Redesigning a minibinder against a glutaredoxin-dependent peroxiredoxin

The binder covered a surface of its target, a glutaredoxin-dependent peroxiredoxin, centred on a loop carrying phenylalanine, threonine and proline. Around it lay a largely nonpolar helix face, a stretch bearing methionines and a leucine, and several charged side chains.

Target sequence: MPIKVGDALPDVKVFEGTPGGEVKLRDLFAGKKGVIVAVPGAFTPGCSKTHLPGYVQNFDKFKAAGADIVACLATNDPFVMSAWGEAQGATGKVRMLSDMNAEATKAFDLGMDAMGLTRAQRYSMVIQDNVVKALNLQANPGEMTCSLADPTLEQVAKL

Starting binder, 68 residues in three helices: EESAAETFLRVIRKMSPEEQLRVAKEVLMSLRFELYMLKRSNADPEEIEEAEDYMDEFEEVEKDLEER

Modelled complex:
Amino acid sequence: MPIKVGDALPDVKVFEGTPGGEVKLRDLFAGKKGVIVAVPGAFTPGCSKTHLPGYVQNFDKFKAAGADIVACLATNDPFVMSAWGEAQGATGKVRMLSDMNAEATKAFDLGMDAMGLTRAQRYSMVIQDNVVKALNLQANPGEMTCSLADPTLEQVAKL
Amino acid sequence: EESAAETFLRVIRKMSPEEQLRVAKEVLMSLRFELYMLKRSNADPEEIEEAEDYMDEFEEVEKDLEER
Repeated sequence: MPIKVGDALPDVKVFEGTPGGEVKLRDLFAGKKGVIVAVPGAFTPGCSKTHLPGYVQNFDKFKAAGADIVACLATNDPFVMSAWGEAQGATGKVRMLSDMNAEATKAFDLGMDAMGLTRAQRYSMVIQDNVVKALNLQANPGEMTCSLADPTLEQVAKL
Repeated sequence: EESAAETFLRVIRKMSPEEQLRVAKEVLMSLRFELYMLKRSNADPEEIEEAEDYMDEFEEVEKDLEER
């Protein structure tokens, strides 16, 4: 069953910067309000041109709305995620989290399996104190509508 | 101005040659996955073409990195 509004975040780890940079999602969002934007793949056209840029460009608005954390999640390894974050101007703004073992993606049940790989679906998730407050899952992972920064920011601002 | 491949090469320049190649291969696999999903979902031809163009660019990057 896919994760849904009202669920607690699962006890899973992701990586930031290097494979040794473990981050537990529950620790990251404990007592905090924030957003995860998940993408099918770093450096791909839609993710790079449309999806992530909105979160980077609106980072200050997310902070003003009370978001402690804005994070991007993908199953690429942490070196790829870090490089992509640099390419996107995310450093010091959007946290670039690698779900390289697909642990979070599988626990959320928001993955896509093909070609021997697990990739994240395209979504944004609003979280408050480890509870899912909104989930904006794209019906088609190539579409970028409900999970864009502006609709997600509106949800953050209402909390 | 700067293509997706040029941006990629700029940001990975600090990595060892071995890591540059490994990261390039992972990005290519992500592009192959996206292309597979776009074709399977009958995405707009323009989206498919863009994904194919990205893949062509990164295939050249991988080839150049392998030759080093």

The structures and binding outcomes described here all came from computation, and none was measured. A script chose the replacements in the binder, each time starting from the best design so far, called the template.

Design 1 carried I12E, R22H and Y54L. I12 had grazed target A83, R22 had formed a salt bridge with target D77, and Y54 had rested on target P45 and K49. Predicted binding was far weaker. E12 had no stable partner, H22 hydrogen bonded to D77, and L54 kept only P45. Losing the charge pair and the aromatic ring may both have mattered.

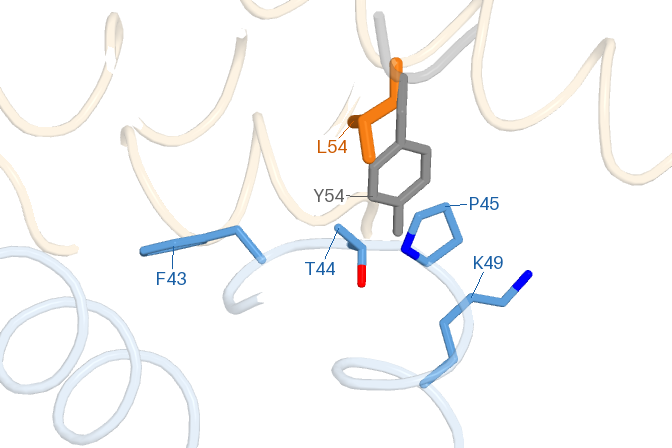
Y54L beside target F43, T44, P45 and K49, with the old side chain gray, the new one orange and target residues blue. The close-ups each come from a single predicted structure, whose polar contacts are dashed; the text goes by what most predictions agree on, which may be fewer bonds.

Design 2 combined T7D, F8Y and L31M, at positions touching target A87, F43 and T44 respectively. Predicted binding fell sharply. D7 left A87, Y8 stayed on F43, and M31 shifted from T44 to F43. Binder E50 also lost its salt bridge to target K49. An acid probably suited the nonpolar A87 poorly, though its effect was not isolated.

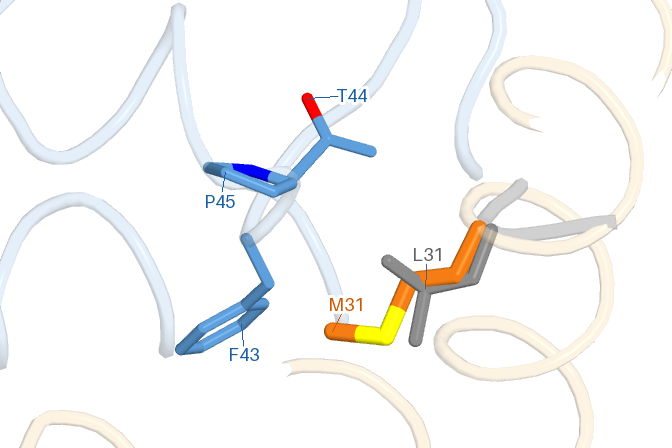
L31M with target F43, T44 and P45.

Design 3 made M15W, M29W, E34T and Y54D. M15 had brushed target F79 and A83, M29 had touched target L117, E34 had hydrogen bonded to target T44, and Y54 had covered target P45 and K49. The result was much weaker predicted binding. Both tryptophans added contact, but T34 lacked the hydrogen bond and D54 hardly reached P45. Losses along the central loop seemed to outweigh the gains.

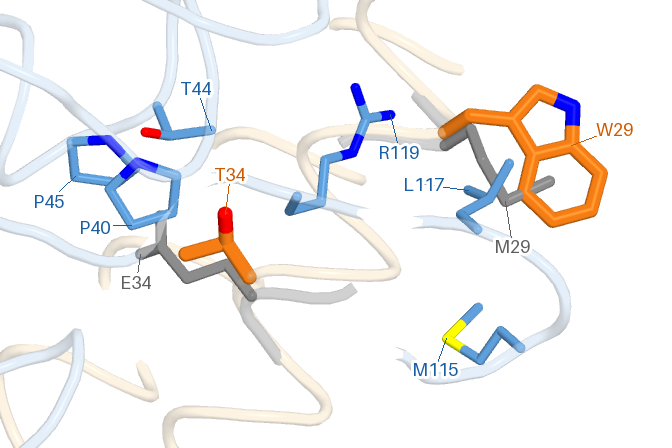
M29W and E34T near target T44, P45, M115 and L117.

Design 4 introduced E19L, V27T, M29Y and S41N. V27 and M29 had lain against target F43 and L117, while E19 and S41 had skimmed target F79 and N140. Binding was predicted to be weaker. L19 settled onto F79 and Y29 hydrogen bonded to the backbone of target M115, but T27 brought a polar hydroxyl near the F43 ring, a plausible cost.

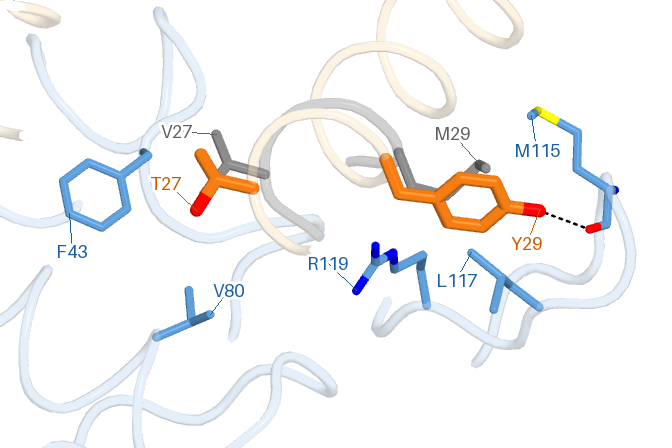
M29Y and V27T with target F43, V80, M115 and L117.

In design 5 the replacements were M29L, S41R and Y54H. On the target, M29 had met L117, S41 had just reached N140, and Y54 had met P45 and K49. Predicted binding was essentially unchanged, and the starting template stayed. L29 kept L117, R41 leaned on N140, and H54 kept P45 while hydrogen bonding to the backbone of target F43. That bond may have offset the smaller ring.

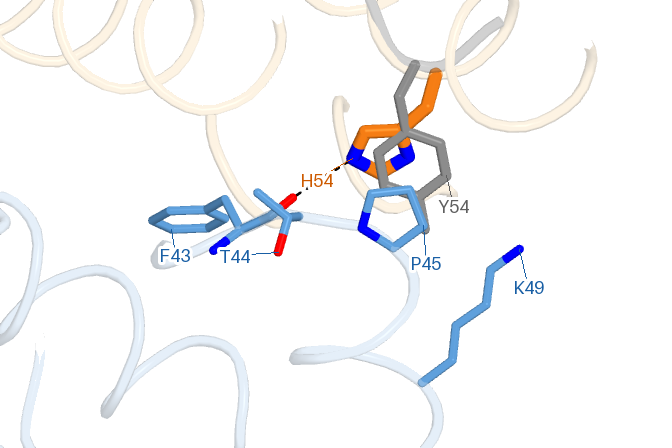
Y54H beside target F43, T44, P45 and K49.

Design 6 carried V11L, V23L and A51T. V11 had sat against target A83, E86 and A87, V23 against target V80, and A51 at the edge of target P45. Predicted binding grew stronger, and this became the template. L11 and T51 kept their partners, while L23 extended to target D77 and F79. Binder Y54 and F58 also came onto target F43. The larger nonpolar side chains probably filled the space against the target helix more fully.

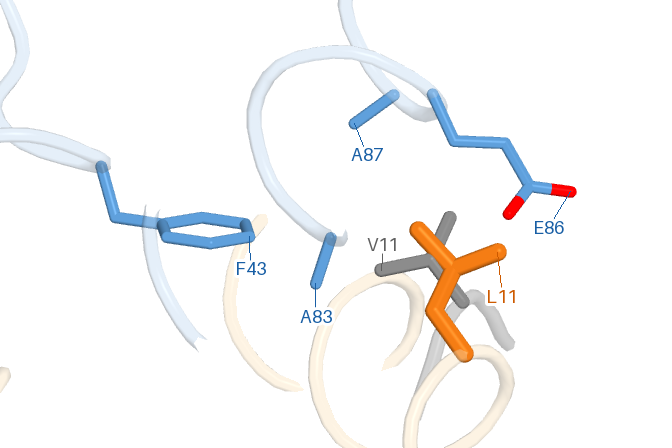
V11L with target A83, E86 and A87.

Design 7 made R22N, M29I and Y36M in the second helix. R22 had paired with target D77, M29 had touched target L117, and Y36 had spanned target A114 and M115. Much weaker binding was predicted. N22 had no lasting contact, I29 kept L117, and M36 kept only A114. As in design 1, the lost salt bridge was a possible cause, here alongside reduced nonpolar contact.

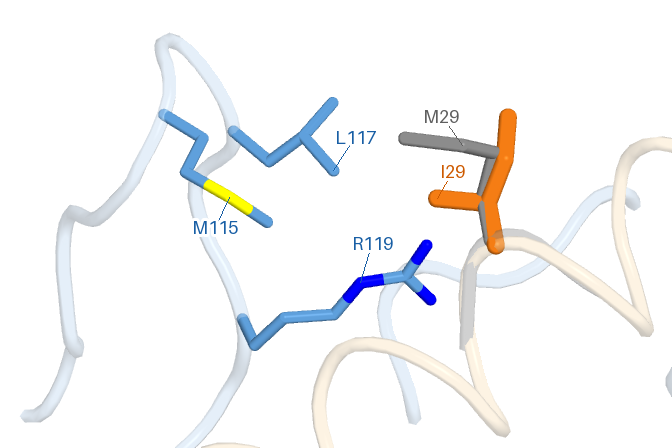
M29I near target M115, L117 and R119.

Design 8 combined I12T, L31M, F33Y and E50F. I12 had grazed target A83, L31 had touched target T44, F33 had nestled among target M112, D113, A114, L117 and R119, and E50 had paired with target K49. Predicted binding weakened greatly. T12 lost contact, M31 added target F43, Y33 moved away from D113, L117 and R119, and F50 could form no salt bridge. The added hydroxyl may have fitted the F33 site poorly, compounding the lost charge pair.

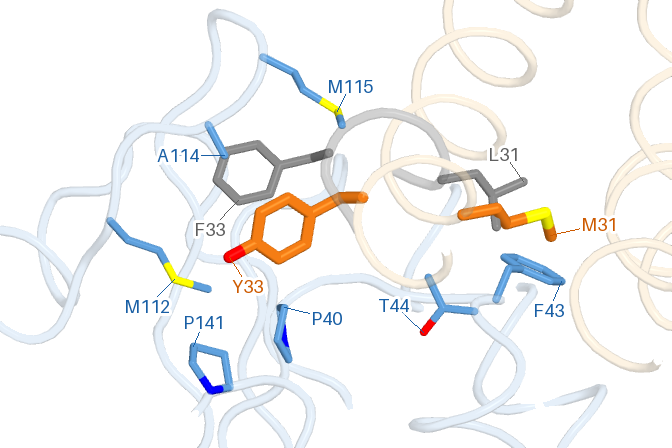
F33Y and L31M with target P40, F43, T44, M112, A114 and M115.

Design 9 introduced L23K, L38F, E50D and F58I. On the target, L23 had contacted D77, F79 and V80, L38 had skimmed G142, E50 had met P45 and K49, and F58 had met F43. Predicted binding was far weaker. The binder could not be placed reliably, so no new contacts could be read. A charge beside F79 and V80 was one possible cause.

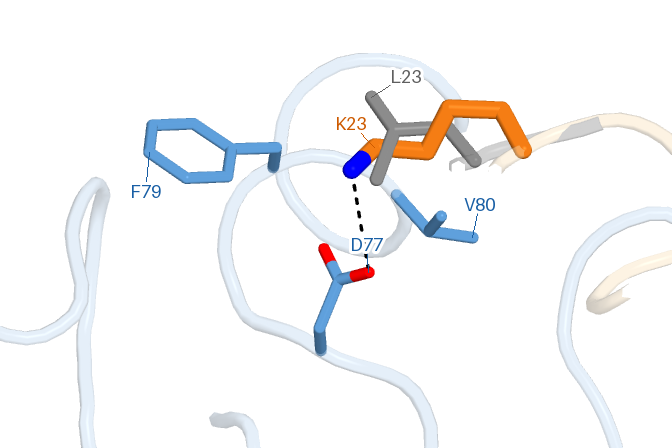
L23K with target D77, F79 and V80.

Design 10 carried E26Q, L31K and L38F. E26 had hydrogen bonded to target N76 and the D77 backbone and paired with target R119. L31 had touched target T44, and L38 had grazed target G142. Predicted binding dropped steeply, again leaving the binder's position uncertain. Removing the acid or burying a lysine could have been responsible, as could L38F, which both unplaced designs shared.

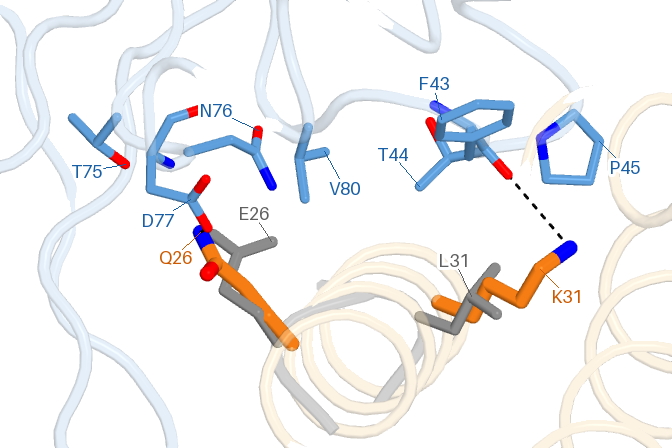
E26Q and L31K with target F43, T44, N76 and D77.

Design 11 made A4M, E19I, M29G and Y54W. A4 had scarcely reached target F43, E19 had lacked a stable partner, M29 had touched target L117, and Y54 had lain along target F43, T44 and P45. Stronger binding was predicted, making this the template. M4 now rested on F43, and W54 stretched to target S48. I19 stayed clear of the target, and G29 gave up L117. Fuller cover of the central loop was the likely benefit, and the side chain at binder position 29 appeared dispensable.

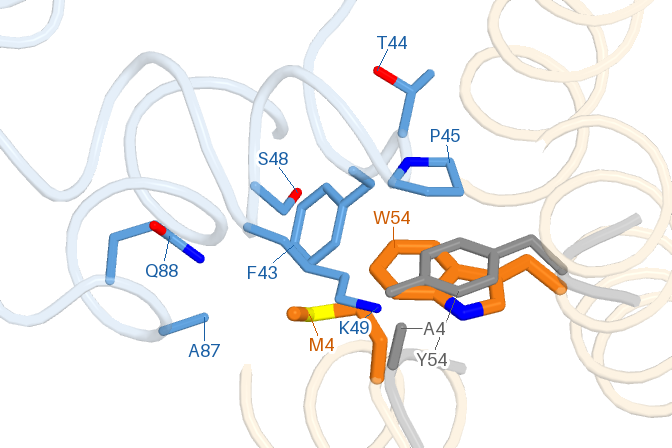
Y54W and A4M around target F43, T44, P45 and S48.

In design 12 the replacements were M4I, V27W, R32I and W54M. M4 had touched target F43, V27 target F43 and V80, and W54 the central loop and target S48, while R32 had brushed target M115. Predicted binding became much weaker. I4 and I32 gained contact and W27 hydrogen bonded to the F43 backbone, but M54 held only target P45 and binder F58 left F43. Losing the broad ring probably hurt, and W27 may have crowded its neighbours.

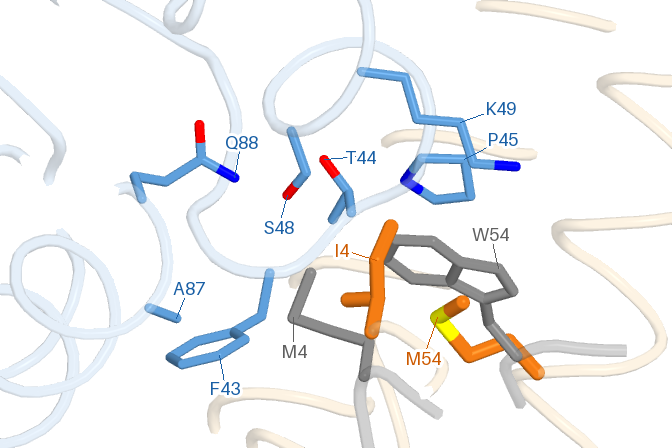
M4I and W54M near target F43, P45, S48 and K49.

Design 13 combined F8L, I12L, M15E and S30T. F8 had touched target F43, I12 had grazed target A83, M15 had rested on target F79, and S30 had hydrogen bonded to target N76 and R119. The prediction was for far weaker binding. L8, L12 and T30 kept those partners, while E15 left F79. The contacts explained little of so large a drop, though an acid beside F79 or a smaller side chain on F43 may have contributed.

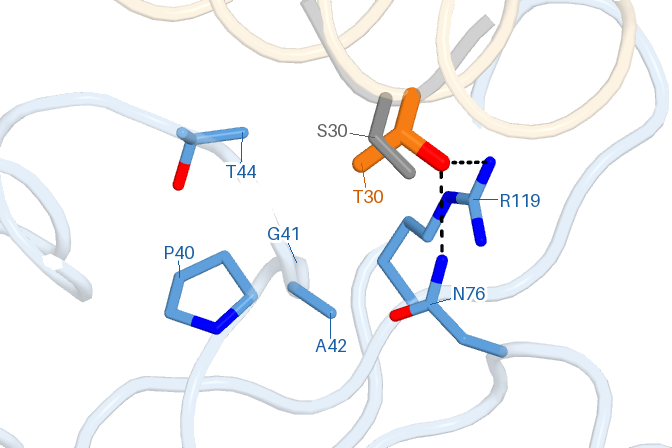
S30T with target G41, N76 and R119.

Design 14 introduced L11V, Y36F, D44P and D64E. L11 had faced target A83, E86 and A87, Y36 had touched target M115, and neither aspartate had held a contact. Predicted binding weakened. V11 kept its partners, F36 added target A114, and P44 and E64 stayed off the target. However, binder M15, L23 and V27 lost target F79, D77 and V80 respectively, suggesting a looser fit there. The proline could also have altered the binder's loop.

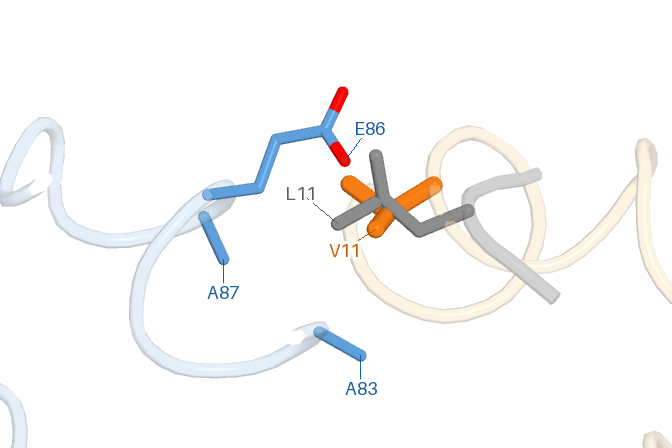
L11V beside target A83, E86 and A87.

Design 15 carried S41G, W54M and F58M. S41 had skimmed target N140, W54 had covered target F43, T44, P45 and S48, and F58 had adjoined F43. Binding came out weaker in the prediction. G41 remained marginal, M54 touched only F43, and M58 had no lasting contact. Flexible methionines apparently could not supply the broad surface of the rings.

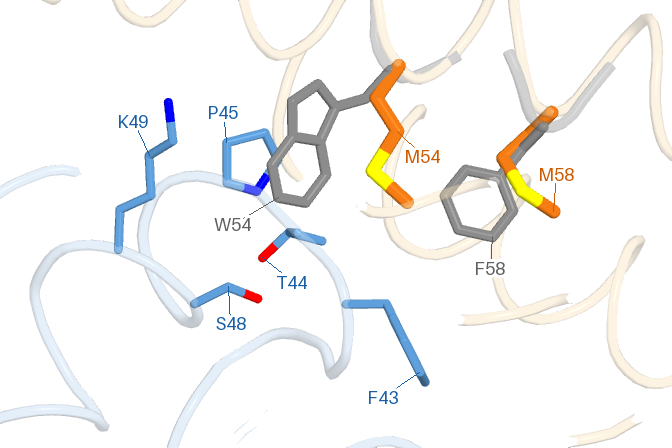
W54M and F58M with target F43, T44, P45 and S48.

Design 16 made E1S, M37R and E47L. Neither glutamate had held a target contact, and M37 had lain against target M112 and P141. Predicted binding strengthened, and the design became the template. S1 remained free, R37 kept both partners despite approaching the like charge of target R122, and L47 reached target G142. Binder E26 regained its salt bridge to target R119, and binder F33 regained target D113 and L117. These additions may have outweighed any repulsion.

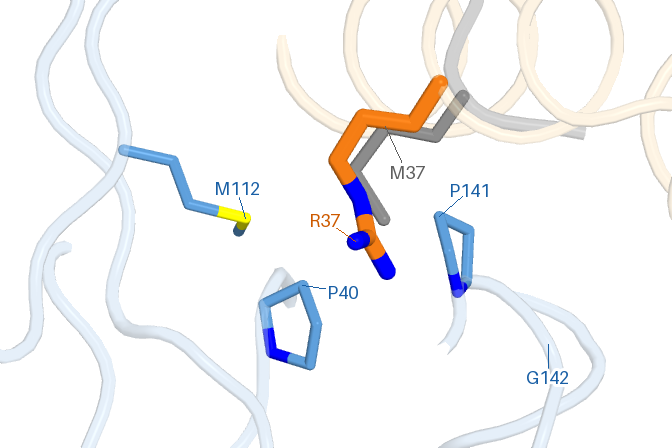
M37R near target P40, M112, P141 and G142.

Design 17 combined L23F, E34I and W54F. L23 had contacted target D77, F79 and V80, E34 had by now paired with target R122, and W54 had reached from target F43 to K49. Weaker predicted binding followed. F23 kept its partners, I34 traded the salt bridge for contact with target P40 and T44, and F54 missed target S48. Binder E26 also lost target R119. The missing charge pairs and the smaller ring were plausible causes.

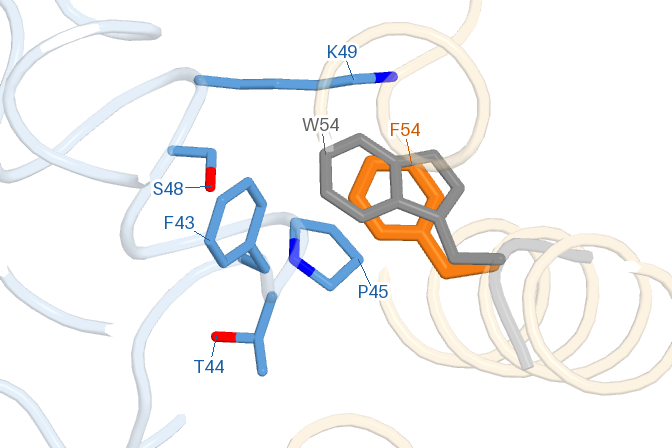
W54F with target F43, T44, P45, S48 and K49.

Design 18 introduced F8I, E50D and F58M. Both phenylalanines had touched target F43, and E50 had rested on target P45 and K49, pairing with the lysine. Predicted binding was weaker. I8 stayed on F43 and D50 kept P45 and the salt bridge, but D50 no longer lay along K49 and M58 lost contact. Thinner cover of the loop region seemed the likely cost.

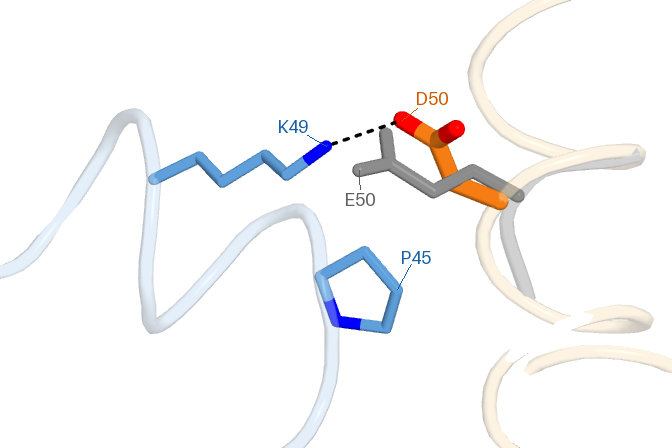
E50D beside target P45 and K49.

Design 16 was the best overall, with far stronger predicted binding than the start. It carried E1S, A4M, V11L, E19I, V23L, M29G, M37R, E47L, A51T and Y54W.

Final sequence: SESMAETFLRLIRKMSPEIQLRLAKEVLGSLRFELYRLKRSNADPELIEETEDWMDEFEEVEKDLEER

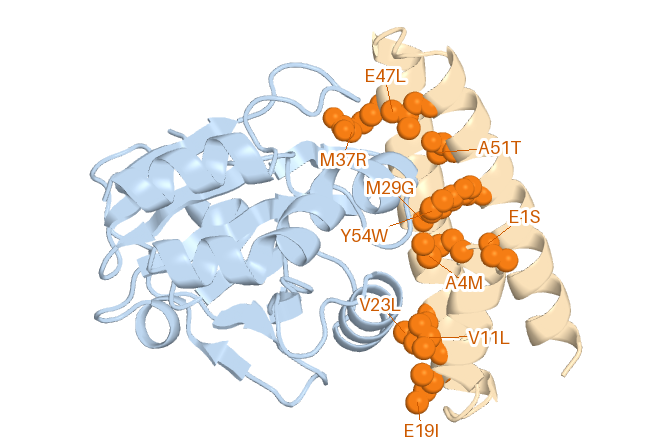
The final complex, with the target pale blue, the binder pale orange and side chains that differ from the start as orange spheres.

Because replacements came in groups, preferences at single positions remained inferences. The predictions favored enclosing target F43 with nonpolar binder residues M4, F8, V27 and F58, with L31 on target T44 and the broad W54 ring along the central loop. They favored leucines at binder positions 11 and 23 and methionine at 15 against the target helix, and phenylalanine at 33 among target M112, A114 and L117. Among polar contacts, they favored binder E26 and S30 facing target N76 and R119, and glutamates at binder positions 34 and 50 facing target R122 and K49. Binder R37 and L47 suited the edge at target P141 and G142. The predictions went against designs that replaced binder R22, removed the rings at 8, 54 or 58, or put charges at 7, 15, 23 or 31.